Scientist: The target is a eukaryotic BolA-like protein: MAVSKEQVESVLKEKLQPTNLVVEDTSGGCGASFDVKIASPLFAGKRVLERHRMVNSALTEELKSIHALTIKPVTPEQWVE

The starting nanobody, numbered sequentially rather than by an antibody scheme, is: EVQLVESGGGLVQAGGSLRLSCAASGSDSDFDMSRWYRQAPGKQRELVASIFLMGIAYYVDSVKGRFTISRDNAENTLYLQMNSLKPEDTAVYYCWDRPIYDPDKKYWGQGTQVTVSS

Predicted complex (target, then binder):
Amino acid sequence: MAVSKEQVESVLKEKLQPTNLVVEDTSGGCGASFDVKIASPLFAGKRVLERHRMVNSALTEELKSIHALTIKPVTPEQWVE
Amino acid sequence: EVQLVESGGGLVQAGGSLRLSCAASGSDSDFDMSRWYRQAPGKQRELVASIFLMGIAYYVDSVKGRFTISRDNAENTLYLQMNSLKPEDTAVYYCWDRPIYDPDKKYWGQGTQVTVSS
């Protein structure tokens, strides 16, 4: 089943409490590929690898249907529009 | 810089099994996505399987149930276990890795030949 951009957004908002979140479906709306730019205070003090693990963990169910995911996980202080 | 080296290819009878390995070496060998591709003679390179950082895997339909992608993070090695091989699986198999710290860079191995005879 296809995963919607809105589902990805909703899960990340619930689990990671972002201050900024941009989710883009890079598969032309088919839900197979997403870019995620996310700022969260929960990333403070975490190395980049751990931030990636946190996002992957949050999306465990969604990743069963997604075959490409690109993540840019930053702290709120690192966020650049 | 990362170098990827595949091994484990060879000639096998239909119905047989092979296990491909792709060893990664070099600095910054943390990958957020890894893949196996294959290219049969006269065809374009095609995706076979992907694995995400936490181990969730995707397979194309033609190999689902027969192939298993896995990664040993301690050895920084990507695997493809290929069971119930068919002549249609004959191809050069390539590993592909994307580093976390520079996701615009993608690394390819040199390829390993898999030949399945009937």

How does it sit?

Colleague: Every structure and outcome here comes from prediction, with nothing measured. The binder's CDR2 lies across a helical face, Phe52 reaching the target's Leu63 and Ile66 through Leu69. Binder residues Arg35 and Arg98 hydrogen-bond to the target backbone, while Ile100 rests against target Leu49 and His52.

Scientist: What does replacing the binder's arginine 98 with histidine do?

Colleague: It is predicted to destabilize the complex. Arginine hydrogen-bonds to the target's Thr70 and Leu69 backbone. Histidine probably lacks the reach, and the variant has no reliable placement.

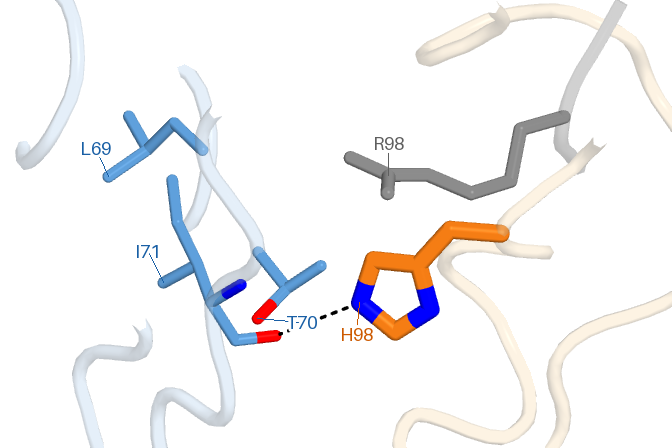
Arginine 98 to histidine near target Leu69 and Thr70, with the old side chain gray, the new orange and the target blue. Throughout, dashed lines are the polar contacts of just the one model drawn; the description keeps to bonds found in a majority of the models.

Scientist: And methionine 54 to leucine?

Colleague: A predicted gain, making this the best design so far. Leucine keeps methionine's contacts with target Arg53 and Asn56 and adds Ser57. Its branched shape may fit that helix more snugly.

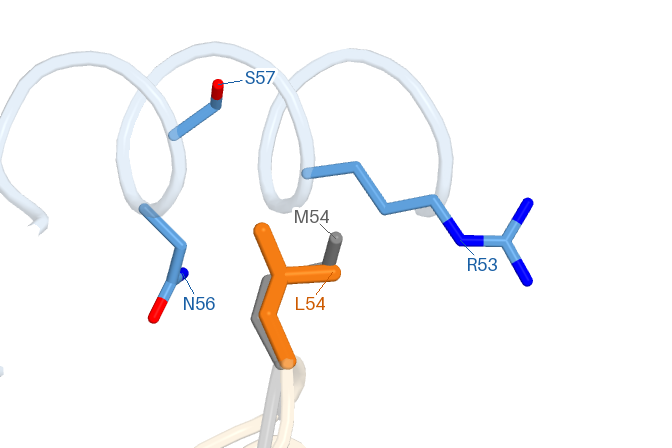
Methionine 54 to leucine near target Arg53, Asn56 and Ser57.

Scientist: With Leu54 kept, what about aspartate 30 to asparagine?

Colleague: Strongly disfavored by the calculation, with no dependable pose. The aspartate only grazes target Leu49, so contacts don't explain this; its charge may matter.

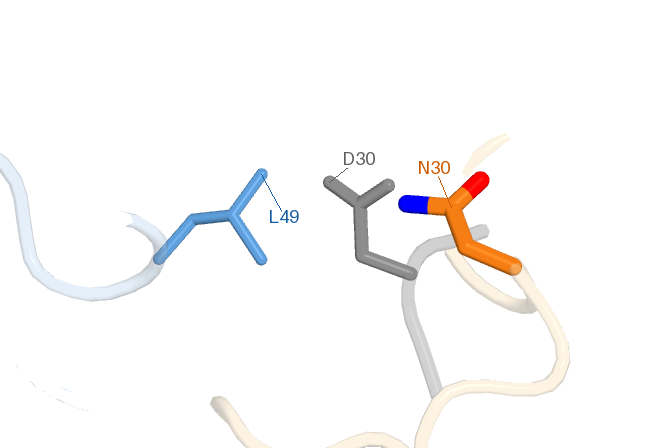
Aspartate 30 to asparagine near target Leu49, overlaid on the earlier pose.

Scientist: How about methionine 33 to valine, phenylalanine 52 to tyrosine and isoleucine 56 to glutamate together?

Colleague: A large predicted loss, and the docking becomes uncertain. Met33 touches target Ala68, Phe52 lies beside it, and Ile56 covers Thr60, Leu63 and Lys64. Burying a charge against Leu63 could be costly, but this step cannot separate the replacements.

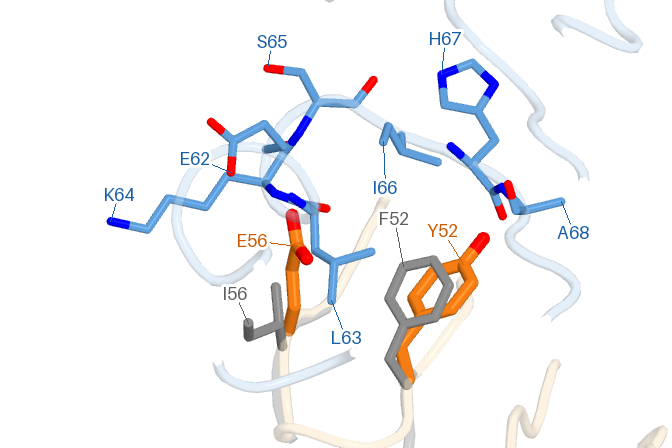
Phenylalanine 52 to tyrosine and isoleucine 56 to glutamate near target Leu63 through Ala68, overlaid on the earlier pose.

Scientist: Leucine 53 to proline, tyrosine 58 to phenylalanine and arginine 98 to serine?

Colleague: The predicted effect is strongly negative, leaving no trustworthy arrangement. Leu53 contacts target Leu49, His52 and Arg53, Tyr58 hydrogen-bonds to His67, and Arg98 bonds to the strand. Proline could distort CDR2 while the others remove bonding groups, so any might contribute.

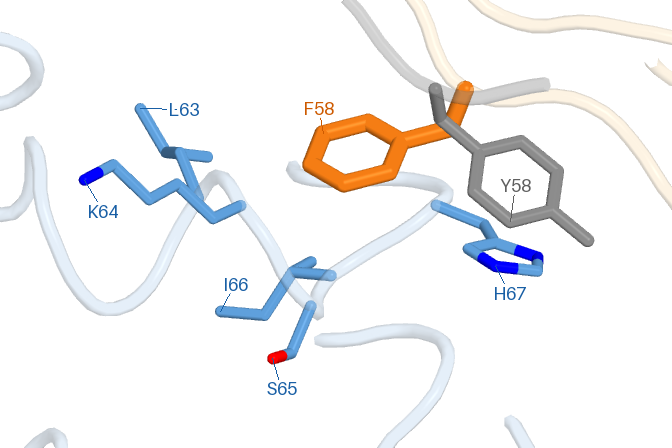
Tyrosine 58 to phenylalanine near target Leu63 through His67.

Scientist: What about leucine 54 to tyrosine?

Colleague: It is predicted to destabilize the complex greatly, and no convincing pose emerges. A rigid ring may be too bulky against target Arg53, Asn56 and Ser57, where leucine fits.

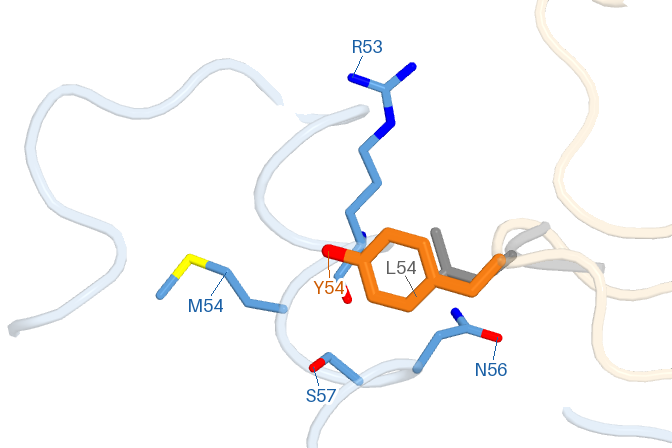
Leucine 54 to tyrosine near target Arg53, Asn56 and Ser57.

Scientist: And methionine 33 to glutamine?

Colleague: The prediction is essentially unchanged, so methionine stays. Contact with target Ala68 gives way to a hydrogen bond with the His67 backbone, apparently an even trade.

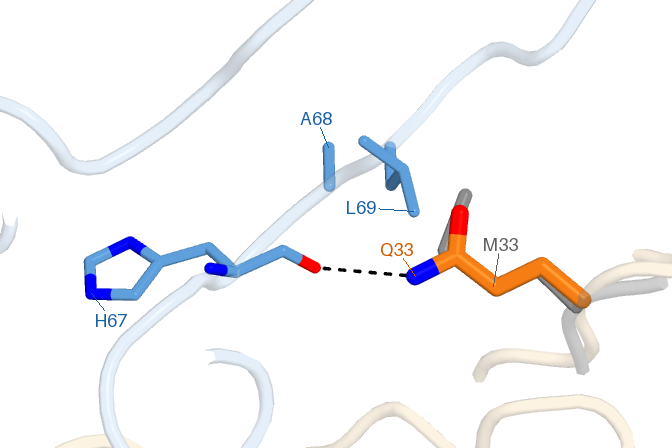
Methionine 33 to glutamine near target His67 and Ala68.

Scientist: Leucine 54 to methionine, isoleucine 100 to leucine and tyrosine 101 to glutamate?

Colleague: Heavily disfavored by the calculation, with the binder's position unresolved. This undoes the earlier gain, reshapes the contact with target Leu49 and His52, and puts a charge where tyrosine brushes Val48 and Leu49. Their separate shares are unclear.

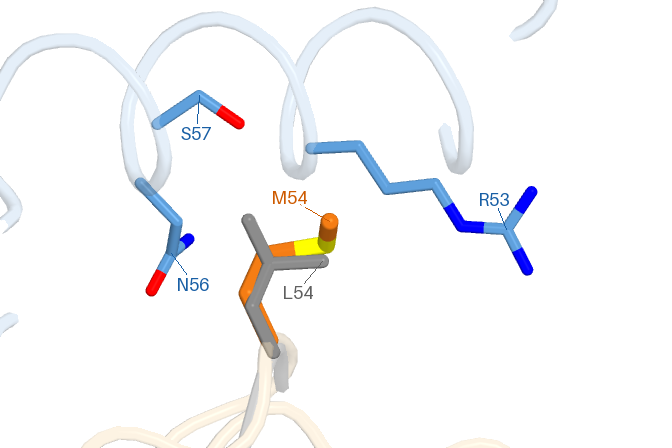
Leucine 54 to methionine near target Arg53, Asn56 and Ser57.

Scientist: How does tyrosine 58 to isoleucine fare?

Colleague: It is neutral in the calculation and isn't kept. Isoleucine trades tyrosine's packing and hydrogen bond with target His67 for contacts with Lys64 and Ile66, while the binder's Phe52 loses Leu69. The changes seem to cancel.

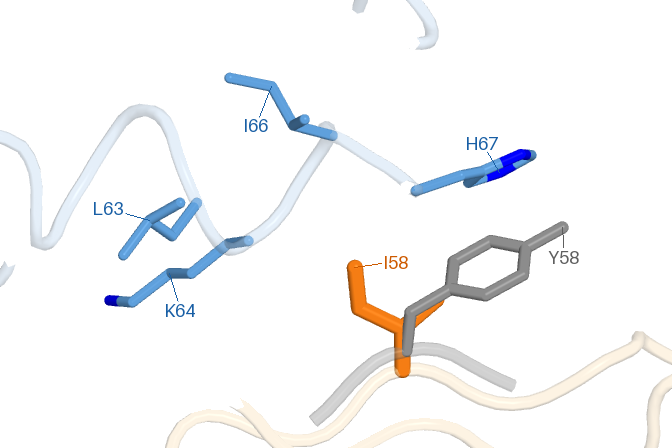
Tyrosine 58 to isoleucine near target Lys64, Ile66 and His67.

Scientist: Phenylalanine 52 to tyrosine, isoleucine 56 to valine and tyrosine 58 to asparagine?

Colleague: Together they are predicted to stabilize the complex, giving the best design so far. Tyr52 retains contact with target Leu63 and Leu69 and now hydrogen-bonds to the Ile66 and Ala68 backbone. Val56 preserves isoleucine's contacts. Asn58 keeps the His67 interactions and adds backbone bonds to Leu63 and Ile66, and the binder's framework Leu47 now meets His67. Satisfying the exposed backbone of the target's loop plausibly helps, though no single replacement can take credit.

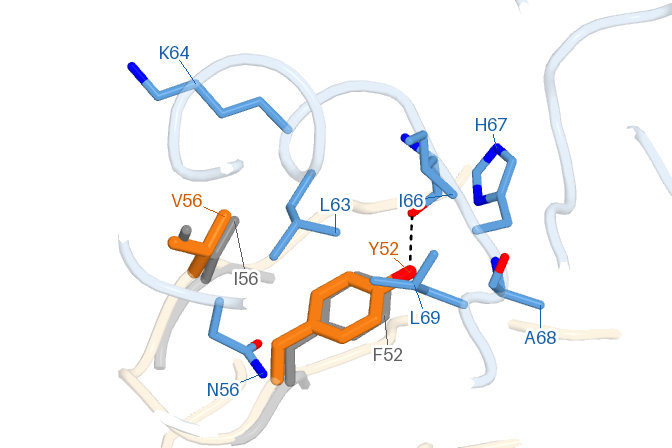
Phenylalanine 52 to tyrosine and isoleucine 56 to valine near target Leu63, Lys64 and Ile66 through Leu69.

Scientist: On that design, what does methionine 33 to glutamine do?

Colleague: The predicted effect is positive, and this becomes the best design so far. Glutamine again exchanges target Ala68 for a His67 backbone bond. The binder's Arg35 makes the opposite exchange, and Tyr101 loses contact with target Val48. Since this replacement was neutral earlier, its value seems to depend on the remodelled CDR2.

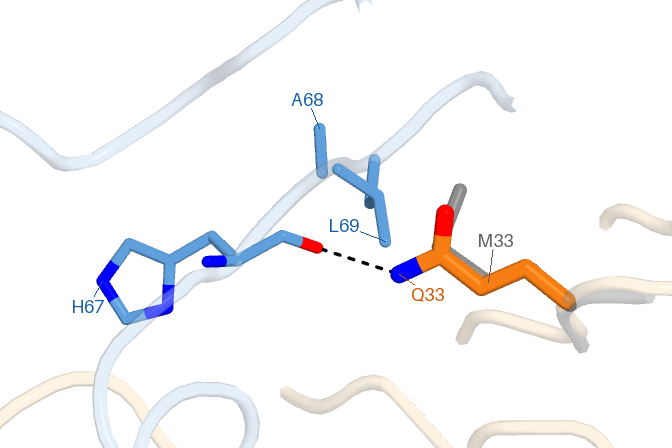
Methionine 33 to glutamine near target His67, Ala68 and Leu69.

Scientist: Keeping Gln33, what about isoleucine 100 to leucine?

Colleague: A predicted loss. Leucine keeps target Leu49 and His52, and both it and the binder's Tyr101 pick up Val48, but binder Val56 loses target Thr60. The different branching may shift the whole nanobody, so extra contacts need not help.

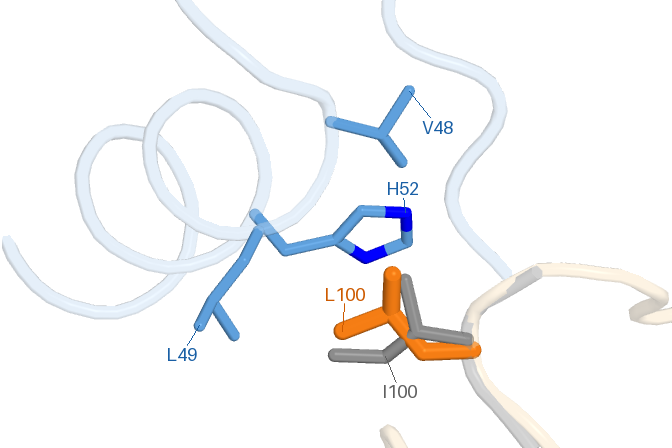
Isoleucine 100 to leucine near target Val48, Leu49 and His52.

Scientist: Arginine 35 to glycine, isoleucine 100 to leucine and tyrosine 101 to glutamate?

Colleague: They are predicted to destabilize the complex severely, and no pose is credible. Glycine removes the side chain touching target Ala68, leucine is already disfavored alone, and glutamate brings charge near hydrophobic Val48 and Leu49. Each could contribute.

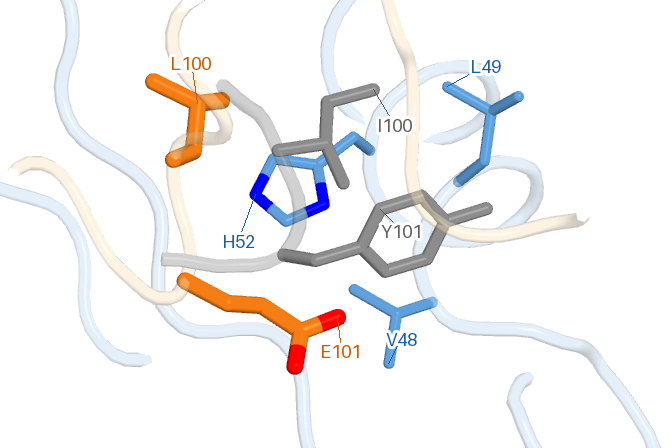
Isoleucine 100 to leucine and tyrosine 101 to glutamate near target Val48, Leu49 and His52.

Scientist: And aspartate 32 to serine?

Colleague: The calculation strongly disfavors it and cannot settle on a placement. The aspartate hardly reaches target His52, so direct contact offers little explanation. It might support CDR1's shape or complement nearby positive charge.

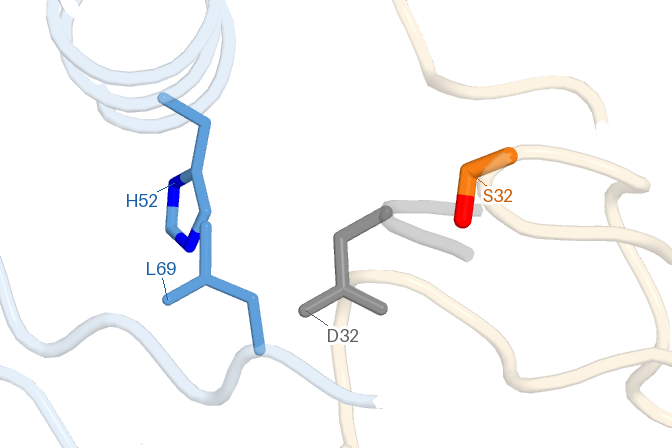
Aspartate 32 to serine near target His52 and Leu69.

Scientist: What happens with serine 50 to histidine?

Colleague: A large predicted loss. Histidine keeps serine's bond to the target's His67 backbone, adds one to Ile66's and presses against His67. However, the binder's Leu47 loses its His67 contact, Asn58 its His67 hydrogen bond, and Arg35 its Ala68 contact. The ring probably crowds out its neighbours.

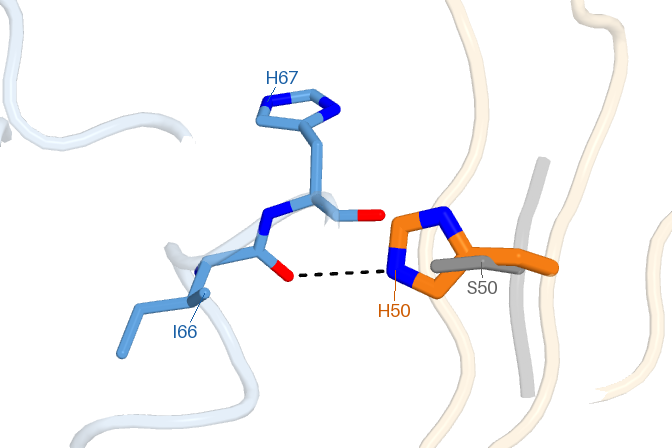
Serine 50 to histidine near target Ile66 and His67.

Scientist: Tyrosine 101 to histidine?

Colleague: No appreciable predicted change, so tyrosine stays. It only skims target Val48 and Leu49, and histidine makes no lasting contact, suggesting a peripheral position. The binder's Val56 loses target Thr60 here too, so that contact alone probably doesn't explain the Leu100 result.

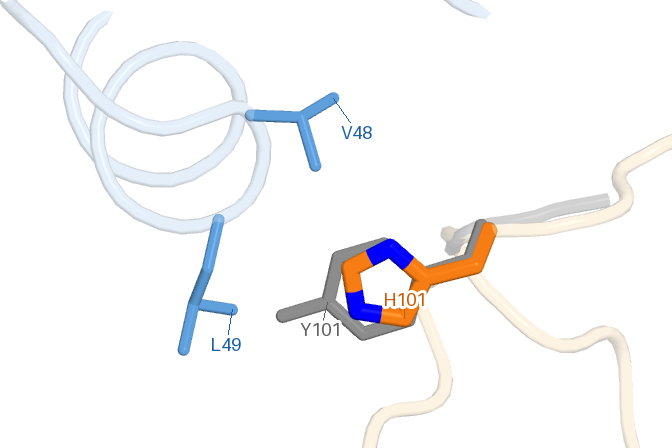
Tyrosine 101 to histidine near target Val48 and Leu49.

Scientist: And arginine 35 to glycine by itself?

Colleague: The predicted effect is sharply negative. Contact with target Ala68 disappears, as does binder Val56's with target Thr60. Glycine may leave a cavity and loosen the binder's own strand. This replacement could therefore account for much of the earlier triple's loss.

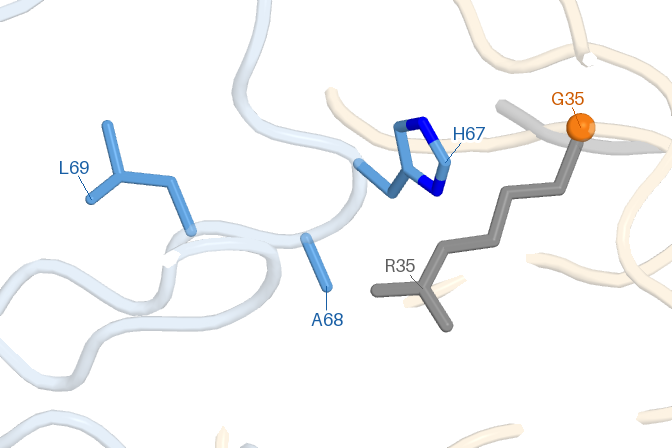
Arginine 35 to glycine near target His67, Ala68 and Leu69.

Scientist: Which design comes out best overall?

Colleague: The one carrying Gln33, Tyr52, Leu54, Val56 and Asn58, with a confidently modelled interface and a large predicted gain over the start: EVQLVESGGGLVQAGGSLRLSCAASGSDSDFDQSRWYRQAPGKQRELVASIYLLGVANYVDSVKGRFTISRDNAENTLYLQMNSLKPEDTAVYYCWDRPIYDPDKKYWGQGTQVTVSS

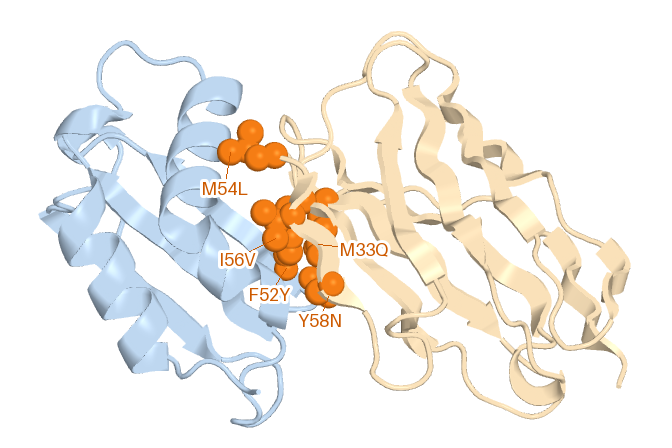
The final complex, with the target pale blue, the binder pale orange and side chains differing from the start as orange spheres.

Scientist: So what does this target want from a binder?

Colleague: The predictions favor hydrogen bonds to the target's loop and strand, from Ile66 to Thr70, alongside compact hydrophobic side chains on its helices. On the binder, that means Gln33, a small Ser50, Tyr52 and Asn58 around the loop, long Arg98 reaching the strand, and Arg35 against target Ala68. Binder residues Leu53, Leu54, Val56 and Ile100 cover the helices, with leucine preferred over methionine at 54 and isoleucine over leucine at 100.

The predictions argue against bulky rings at binder positions 50 and 54, shortening Arg35 or Arg98, and removing Asp30 or Asp32, however minor their contacts look. Position 101 tolerates histidine, but glutamate there or at 56 appears only in disfavored combinations and warrants caution.